# Substitutions in a minibinder against a BON domain-containing protein

The surface this binder covers combines a nonpolar helical patch with strands and loops where hydrophobic side chains lie among charged ones. It belongs to a BON domain-containing protein from a Planctomycetaceae bacterium. The 94-residue binder meets it mainly through helices 1 and 3.

Target sequence: MDAPQILTPQAPAPQILTEAVMLAARQDDAEQLQRKISNQTSGRIRDLRVEKIDEYLVISGRTSTYYVKQLASQIAMEELTNCELQNTIEVM

Starting binder: SEESERERRLRKLALMLRVLNELANQAEEWLKENNPELLSELEEKVDKFLEKVIHIDLSSDEEWKEVRKEFHKIMRFIFGVLAKREAARRRRRN

Computed backbone of the complex, before any changes:
């Protein structure tokens, strides 16, 4: 059965986007790598996030040194399989 | 339990939206100070992608392929912008 639209008239925020946002909080594919990076960089990356989507492995966050940014890349490269690493950590 | 193709695609779409939101925000923040023309181009690409997402039939292979194609195009665009940001920041530090 198709999802009913009767009880939720067309709202300003589309239902599929709301549903997708709620599901985003439950992603598991890169959590082990994210914990490894956080541990091995001693928590020096603020707002660290590691996401794996299609052929990309994306790292984001903020840190104070290029050394820590490069260490995160090295740790990720040890785990990569057929993924393009995109380290978008900001050095500020 | 068994997961339907619709549920699998919805989960991947959620991940696409989360990654895109994070990276587009980074790119927009830098572009507004450094290249407003490219900022406008990024905003148009994101808007076009989101229009496809809100109307998608997740059971349609053709629509799913199109959404993934648009996602890939935006990701390559953003990666190029962030590479320029990285190069600019390294010059200031050196």
């Amino acid at each position: 059965m198709d999802a009913p639209q009767i009880l939720t008239p067309q709202a300003p925020a589309p239902q599929i986007l709301t549903e997708a946002v709620m599901l985003a909080a439950r992603q598991d594919d890169a959590e082990q790598l994210q914990r490894k990076i956080s541990n091995q960089t001693s928590g020096r990356i603020r707002d660290l996030r590691v996401e794996k989507i299609d052929e990309y492995l994306v790292i984001s966050g903020r840190t104070s040194t290029y050394y820590v940014k490069q260490l995160a890349s090295q740790i990720a490269m040890e785990e990569l399989t057929n993924c393009e690493l995109q380290n978008t950590i900001e050095v500020m | 339990s068994e997961e339907s193709e619709r549920e699998r695609r919805l989960r991947k779409l959620a991940l696409m939206l989360r990654v895109l939101n994070e990276l587009a925000n980074q790119a927009e923040e830098w572009l507004k100070e450094n290249n407003p023309e490219l900022l406008s181009e990024l905003e148009e690409k994101v808007d076009k992608f989101l229009e496809k997402v809100i109307h998608i039939d997740l059971s349609s292979d053709e629509e799913w392929k199109e959404v993934r194609k648009e996602f890939h195009k935006i990701m390559r665009f953003i990666f190029g912008v962030l590479a320029k940001r990285e190069a600019a920041r390294r010059r200031r530090r050196n």

All structures and binding changes here are computed rather than measured. Each mutant is made from the running best, initially the starting binder, and compared with it. Substitutions always refer to the binder.

## L10V

L10, in helix 1, rests against target E19, A20 and L23. The L10V mutant is predicted to bind far more weakly and is dropped. Valine makes no lasting contact, the binder shifts, and its L13 and A14 lose contacts too. Leucine's extra reach probably anchors this end of the helix.

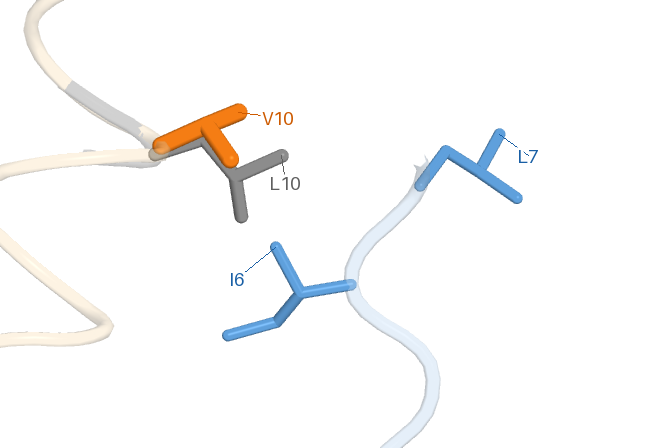
L10V near target I6 and L7, with the old binder overlaid on the new pose; old side chains are gray, new ones orange and target residues blue. Each close-up shows one of several predicted models, with close polar atoms joined by dashes; only those that persist from model to model count as bonds in the text.

## L15R + E86D

L15 in helix 1 touches target I53, and E86 in helix 3 forms a salt bridge with target K69. The variant behaves as an improved binder in the model and becomes the running best. Both contacts survive, while binder N21 and V46 gain contacts with target L7 and I6. Arginine's long stem can evidently stand in for leucine, but neither substitution can be credited alone.

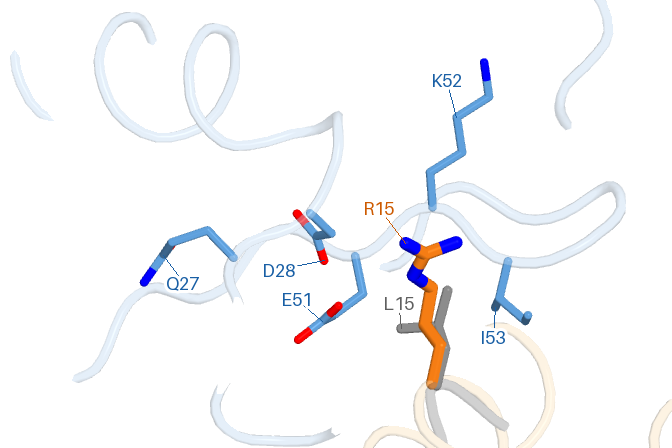
L15R with target Q27, D28, E51, K52 and I53.

## R11H + A14P

In helix 1, R11 grazes target L23, and A14 nestles against target A20, L23 and A24. Swapped in, the pair severely impairs predicted binding and is discarded. Neither new residue holds a contact, and binder L10 loses target E19 and L23. Proline, which disrupts helical hydrogen bonding, is the likelier culprit.

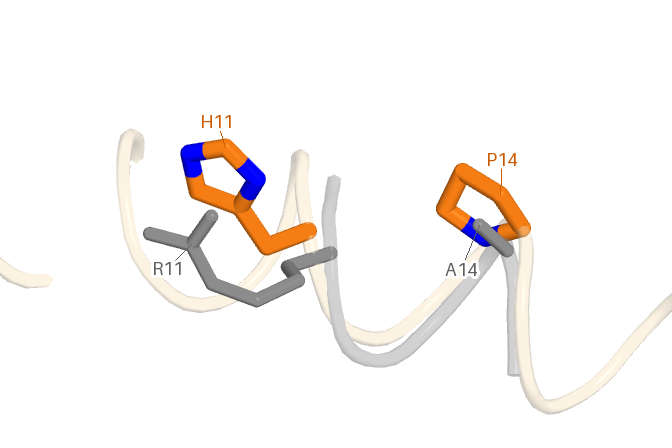
R11H + A14P with the old binder overlaid on the new pose and no target residue close enough to draw.

## R15W + R90Y

R15 lies against target I53, and R90, in helix 3, against target Y66. This sequence is expected to bind far more loosely and is set aside. The model cannot place it reliably, so there are no contacts to interpret. A rigid tryptophan may not fit where leucine and arginine do, though tyrosine could share the blame.

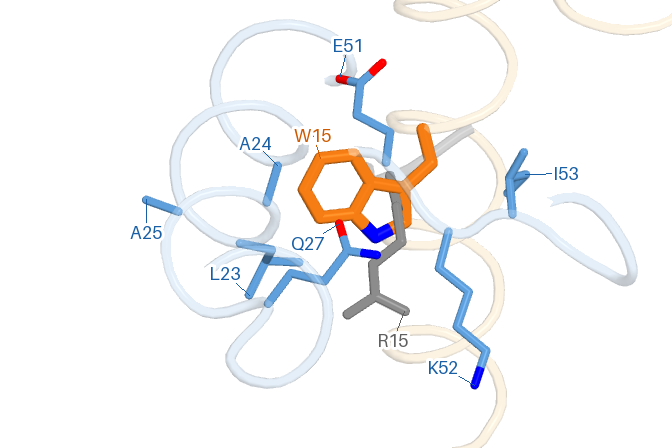
R15W with target L23, A24, Q27, E51 and I53.

## V46L + D86N

V46 in helix 2 contacts target I6, and D86 pairs with target K69. The modelled interface is much less stable, so the running best stands. Both contacts become marginal, and binder R90 leaves target Y66. Neutral asparagine cannot form the salt bridge that glutamate and aspartate make, which plausibly explains part of the loss.

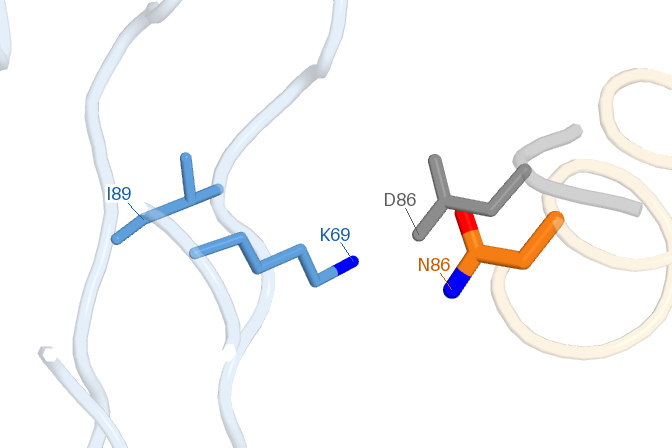
D86N with target K69 and I89.

## R89K

R89, in helix 3, forms a salt bridge with target E90. The mutant is predicted to bind more strongly and becomes the running best. Lysine keeps the bridge and also lies against the glutamate, suggesting a snugger fit. Binder A14 and R18 lose some contacts, however, so the explanation is incomplete.

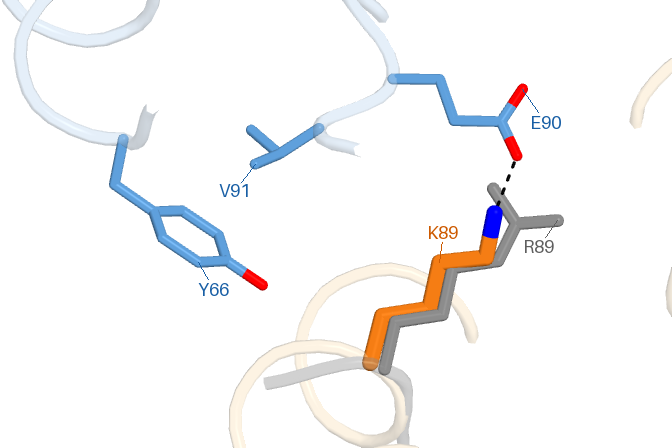
R89K with target Y66, E90 and V91.

## E7D + A14M

In helix 1, E7 skims target L23 and A14 sits against target A20. The variant behaves as a compromised binder in the model and is not kept. D7 has no steady partner, and M14 gives up target A20 for a glancing contact with target M22. The site probably suits a small side chain, although D7 may contribute.

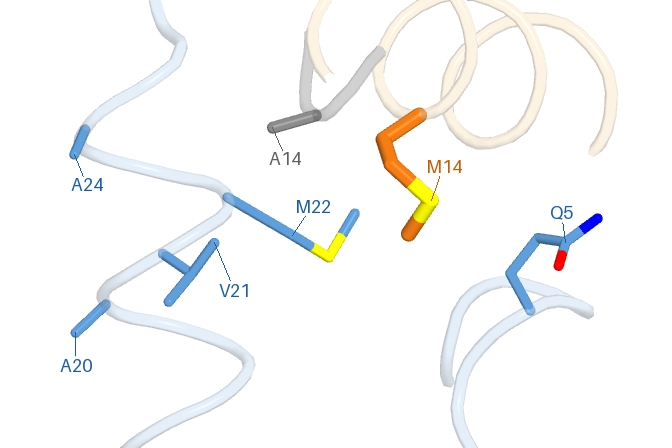
A14M with target Q5, A20, V21, M22 and A24.

## E22D + Q26M

E22 and Q26, in helix 1, both brush target S60, and Q26 also brushes target T88. The change leaves predicted binding about the same and is not carried forward. D22 forms a salt bridge with target R49, and M26 settles against target T88. The cost of removing water from polar groups may offset these gains.

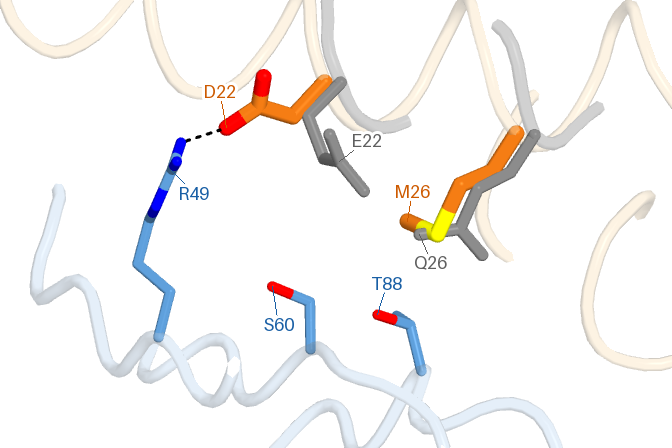
E22D + Q26M with target R49, S60 and T88.

## L10E + V19A

L10 covers target E19, A20 and L23, while V19, further along helix 1, touches target E51. This sequence is expected to bind more loosely and is dropped. E10 holds no contact, A19 meets target I53 instead, and the binder shifts. As with L10V, a lost hydrophobic anchor is the likely cause, perhaps compounded by repulsion from target E19.

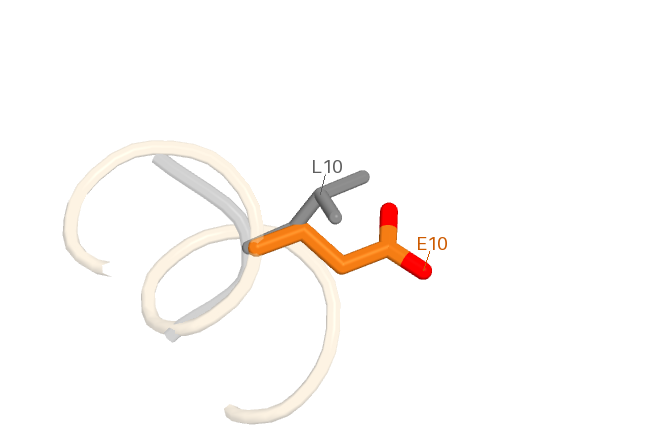
L10E with the old binder overlaid on the new pose and no target residue close enough to draw.

## V19L

Here V19, which contacts target E51, changes alone. The modelled interface is less stable, and valine stays. Leucine keeps that contact and adds target V58, so the contacts do not explain the decline. Its shape may fit less comfortably.

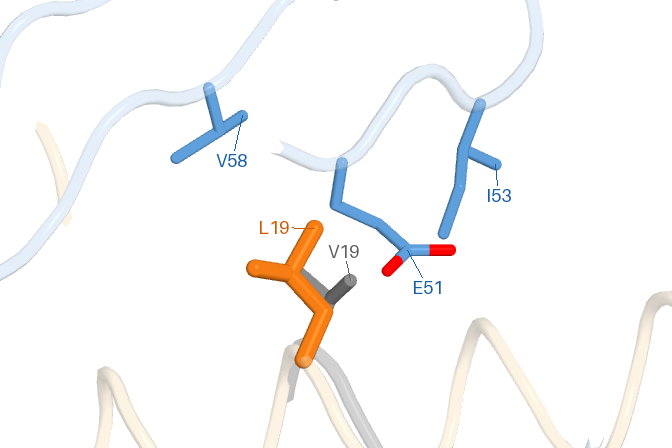
V19L with target E51, I53 and V58.

## E7R + E22R

E7 and E22 only graze target L23 and S60, respectively. The mutant is predicted to bind more strongly and becomes the running best. R7 finds no steady partner, but R22 forms a salt bridge with target E51 and lies along target R49 despite their like charges. Binder K12 regains a bridge to target D54, and R18 a hydrogen bond to the backbone of target A24. R22 looks the likelier contributor, though it is not tested alone.

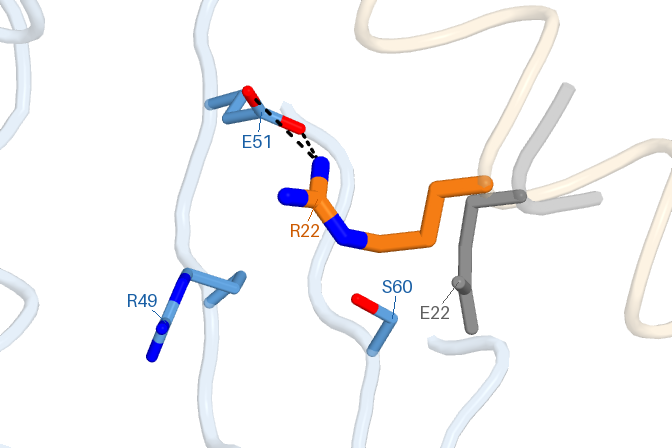
E22R with target R49, E51 and S60.

## V19I + L20I

V19 now touches target E51 and I53, while neighboring L20 has no regular partner. The variant behaves as an equivalent binder in the model and is not adopted. I19 adds target V58, and I20 remains uninvolved. Since leucine fares worse at 19, this position may prefer the β-branched shape of valine and isoleucine.

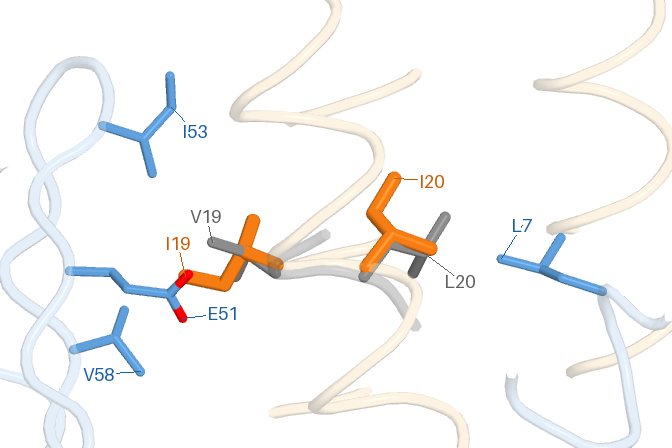
V19I + L20I with target L7, E51, I53 and V58.

## K12Y + L82S

K12 in helix 1 pairs with target D54, and L82 in helix 3 rests on target T88. Together the substitutions impair predicted binding and are discarded. Y12 touches target I53 and hydrogen-bonds to target D54, and S82 still reaches target T88. However, binder R22 and R85 lose their salt bridges along with K12. Weaker charge pairing and serine's smaller surface could both matter.

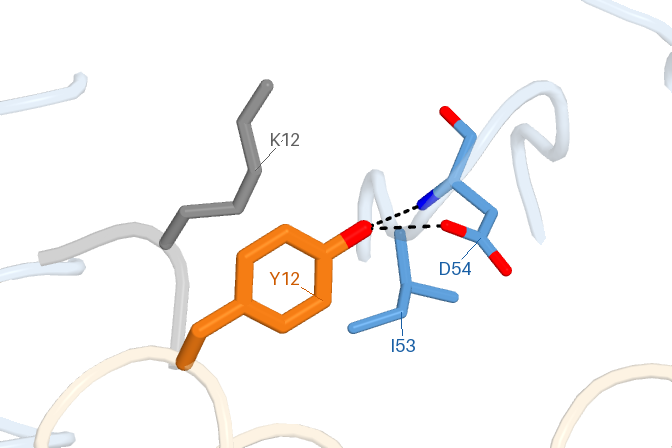
K12Y with target I53 and D54.

## E29R + R90L

E29, in helix 1, bridges to target R62 but sits near the like-charged target E90; R90 contacts target Y66. This sequence is expected to bind about as tightly, so the running best stands. R29 pairs with target E90 instead, and L90 keeps the tyrosine contact. One bridge apparently substitutes for another, and position 90 seems not to need a charge.

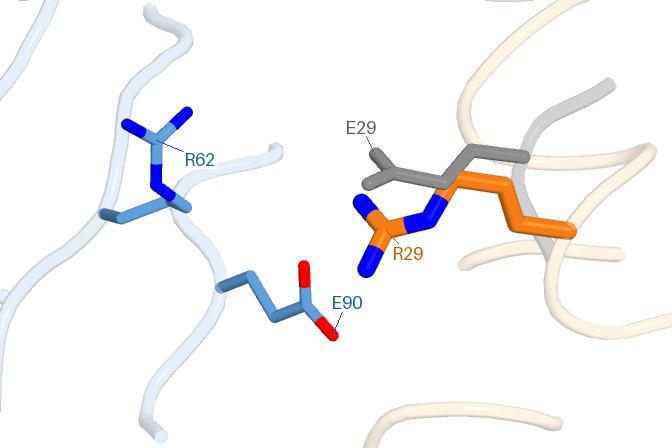
E29R with target R62 and E90.

## R85Y

R85, in helix 3, hydrogen-bonds to the backbone of target T88 and lies against target E90, forming a salt bridge. The modelled interface is less stable after the substitution, and arginine stays. Tyrosine keeps none of these contacts. Binder Q26 takes up the backbone bond but, being neutral, presumably cannot replace the charge pair.

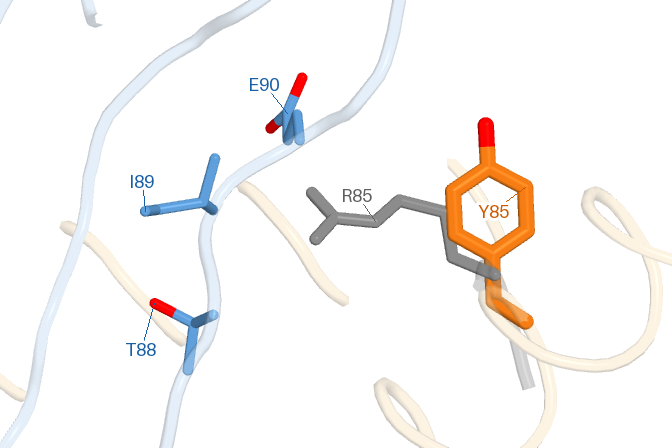
R85Y with target T88, I89 and E90.

## R6Y

R6, near the start of helix 1, forms a salt bridge with target E19. The mutant is predicted to bind about as strongly and is not kept. Tyrosine only skims target I16 and E19, suggesting that this peripheral bridge contributes little.

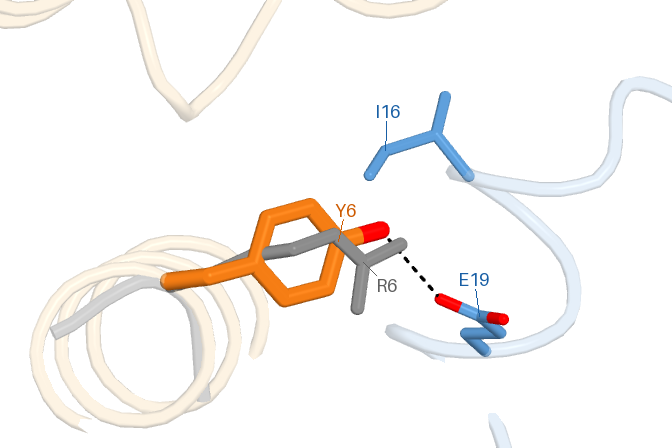
R6Y with target I16 and E19.

## E29K

E29, between target R62 and E90, now changes alone. The variant behaves as an equivalent binder in the model, and glutamate stays. Like arginine, lysine switches the bridge to target E90. With both charges nearby, either sign can apparently find a partner.

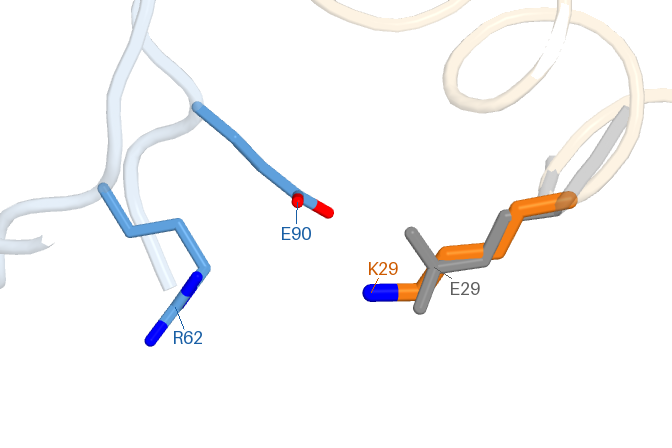
E29K with target R62 and E90.

## A24K + E28I

Binder A24 and E28, in helix 1, make no sustained contact with the target. The change hardly alters predicted binding and is not carried forward. Neither replacement engages the target, which probably explains the tolerance.

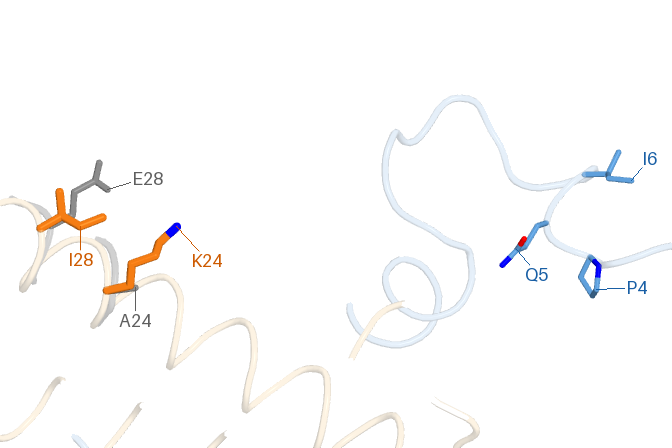
A24K + E28I with target P4, Q5 and I6.

## I56F + R85Y

I56, in a loop, brushes target I16, while R85 holds target T88 and E90. This sequence is expected to bind more loosely and is dropped. F56 remains marginal, and Y85 again loses its partners. R85Y alone gives a similar decline, so it probably accounts for this one.

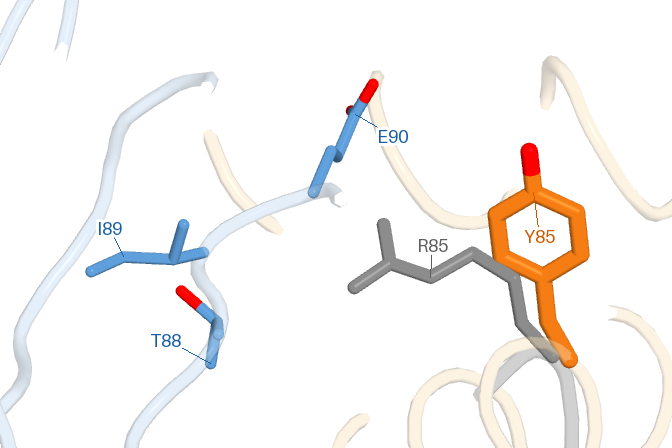
R85Y, in the double mutant, with target T88, I89 and E90.

## What the target wants from a binder

The best design overall carries E7R + L15R + E22R + E86D + R89K. It is predicted to bind far better than the starting binder, with a confidently modelled interface.

Final binder: SEESERRRRLRKLARMLRVLNRLANQAEEWLKENNPELLSELEEKVDKFLEKVIHIDLSSDEEWKEVRKEFHKIMRFIFGVLAKRDAAKRRRRN

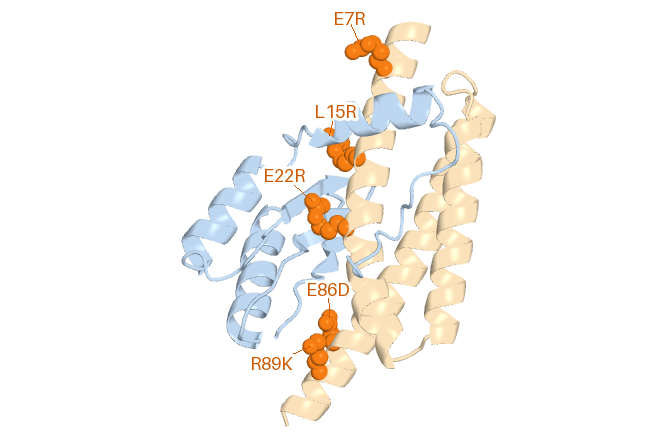
The final complex, with the target pale blue, the binder pale orange and side chains that differ from the start as orange spheres.

In binder helix 1, the predictions favor leucine at 10 and a small residue at 14, against the target helix around A20. Position 19 suits valine or isoleucine beside target E51 and I53. Long, positive side chains fit at 15 and 22, where the final arginines pair with target D28 and E51. Binder M16, F71, M75 and F79 provide hydrophobic cover for target I53 and Y56, though their importance is untested.

In helix 3, the predictions favor complementary charges: arginine at 85 and lysine at 89 facing target E90, and an acid at 86 facing target K69. Binder positions 6, 24, 28 and 29 appear tolerant.

They argue against shortening L10, leucine at 19 and tyrosine at 85. Paired substitutions also caution, less conclusively, against charge at 10, proline or bulk at 14, tryptophan at 15 and a neutral residue at 86. Additional contacts alone do not ensure better predicted binding.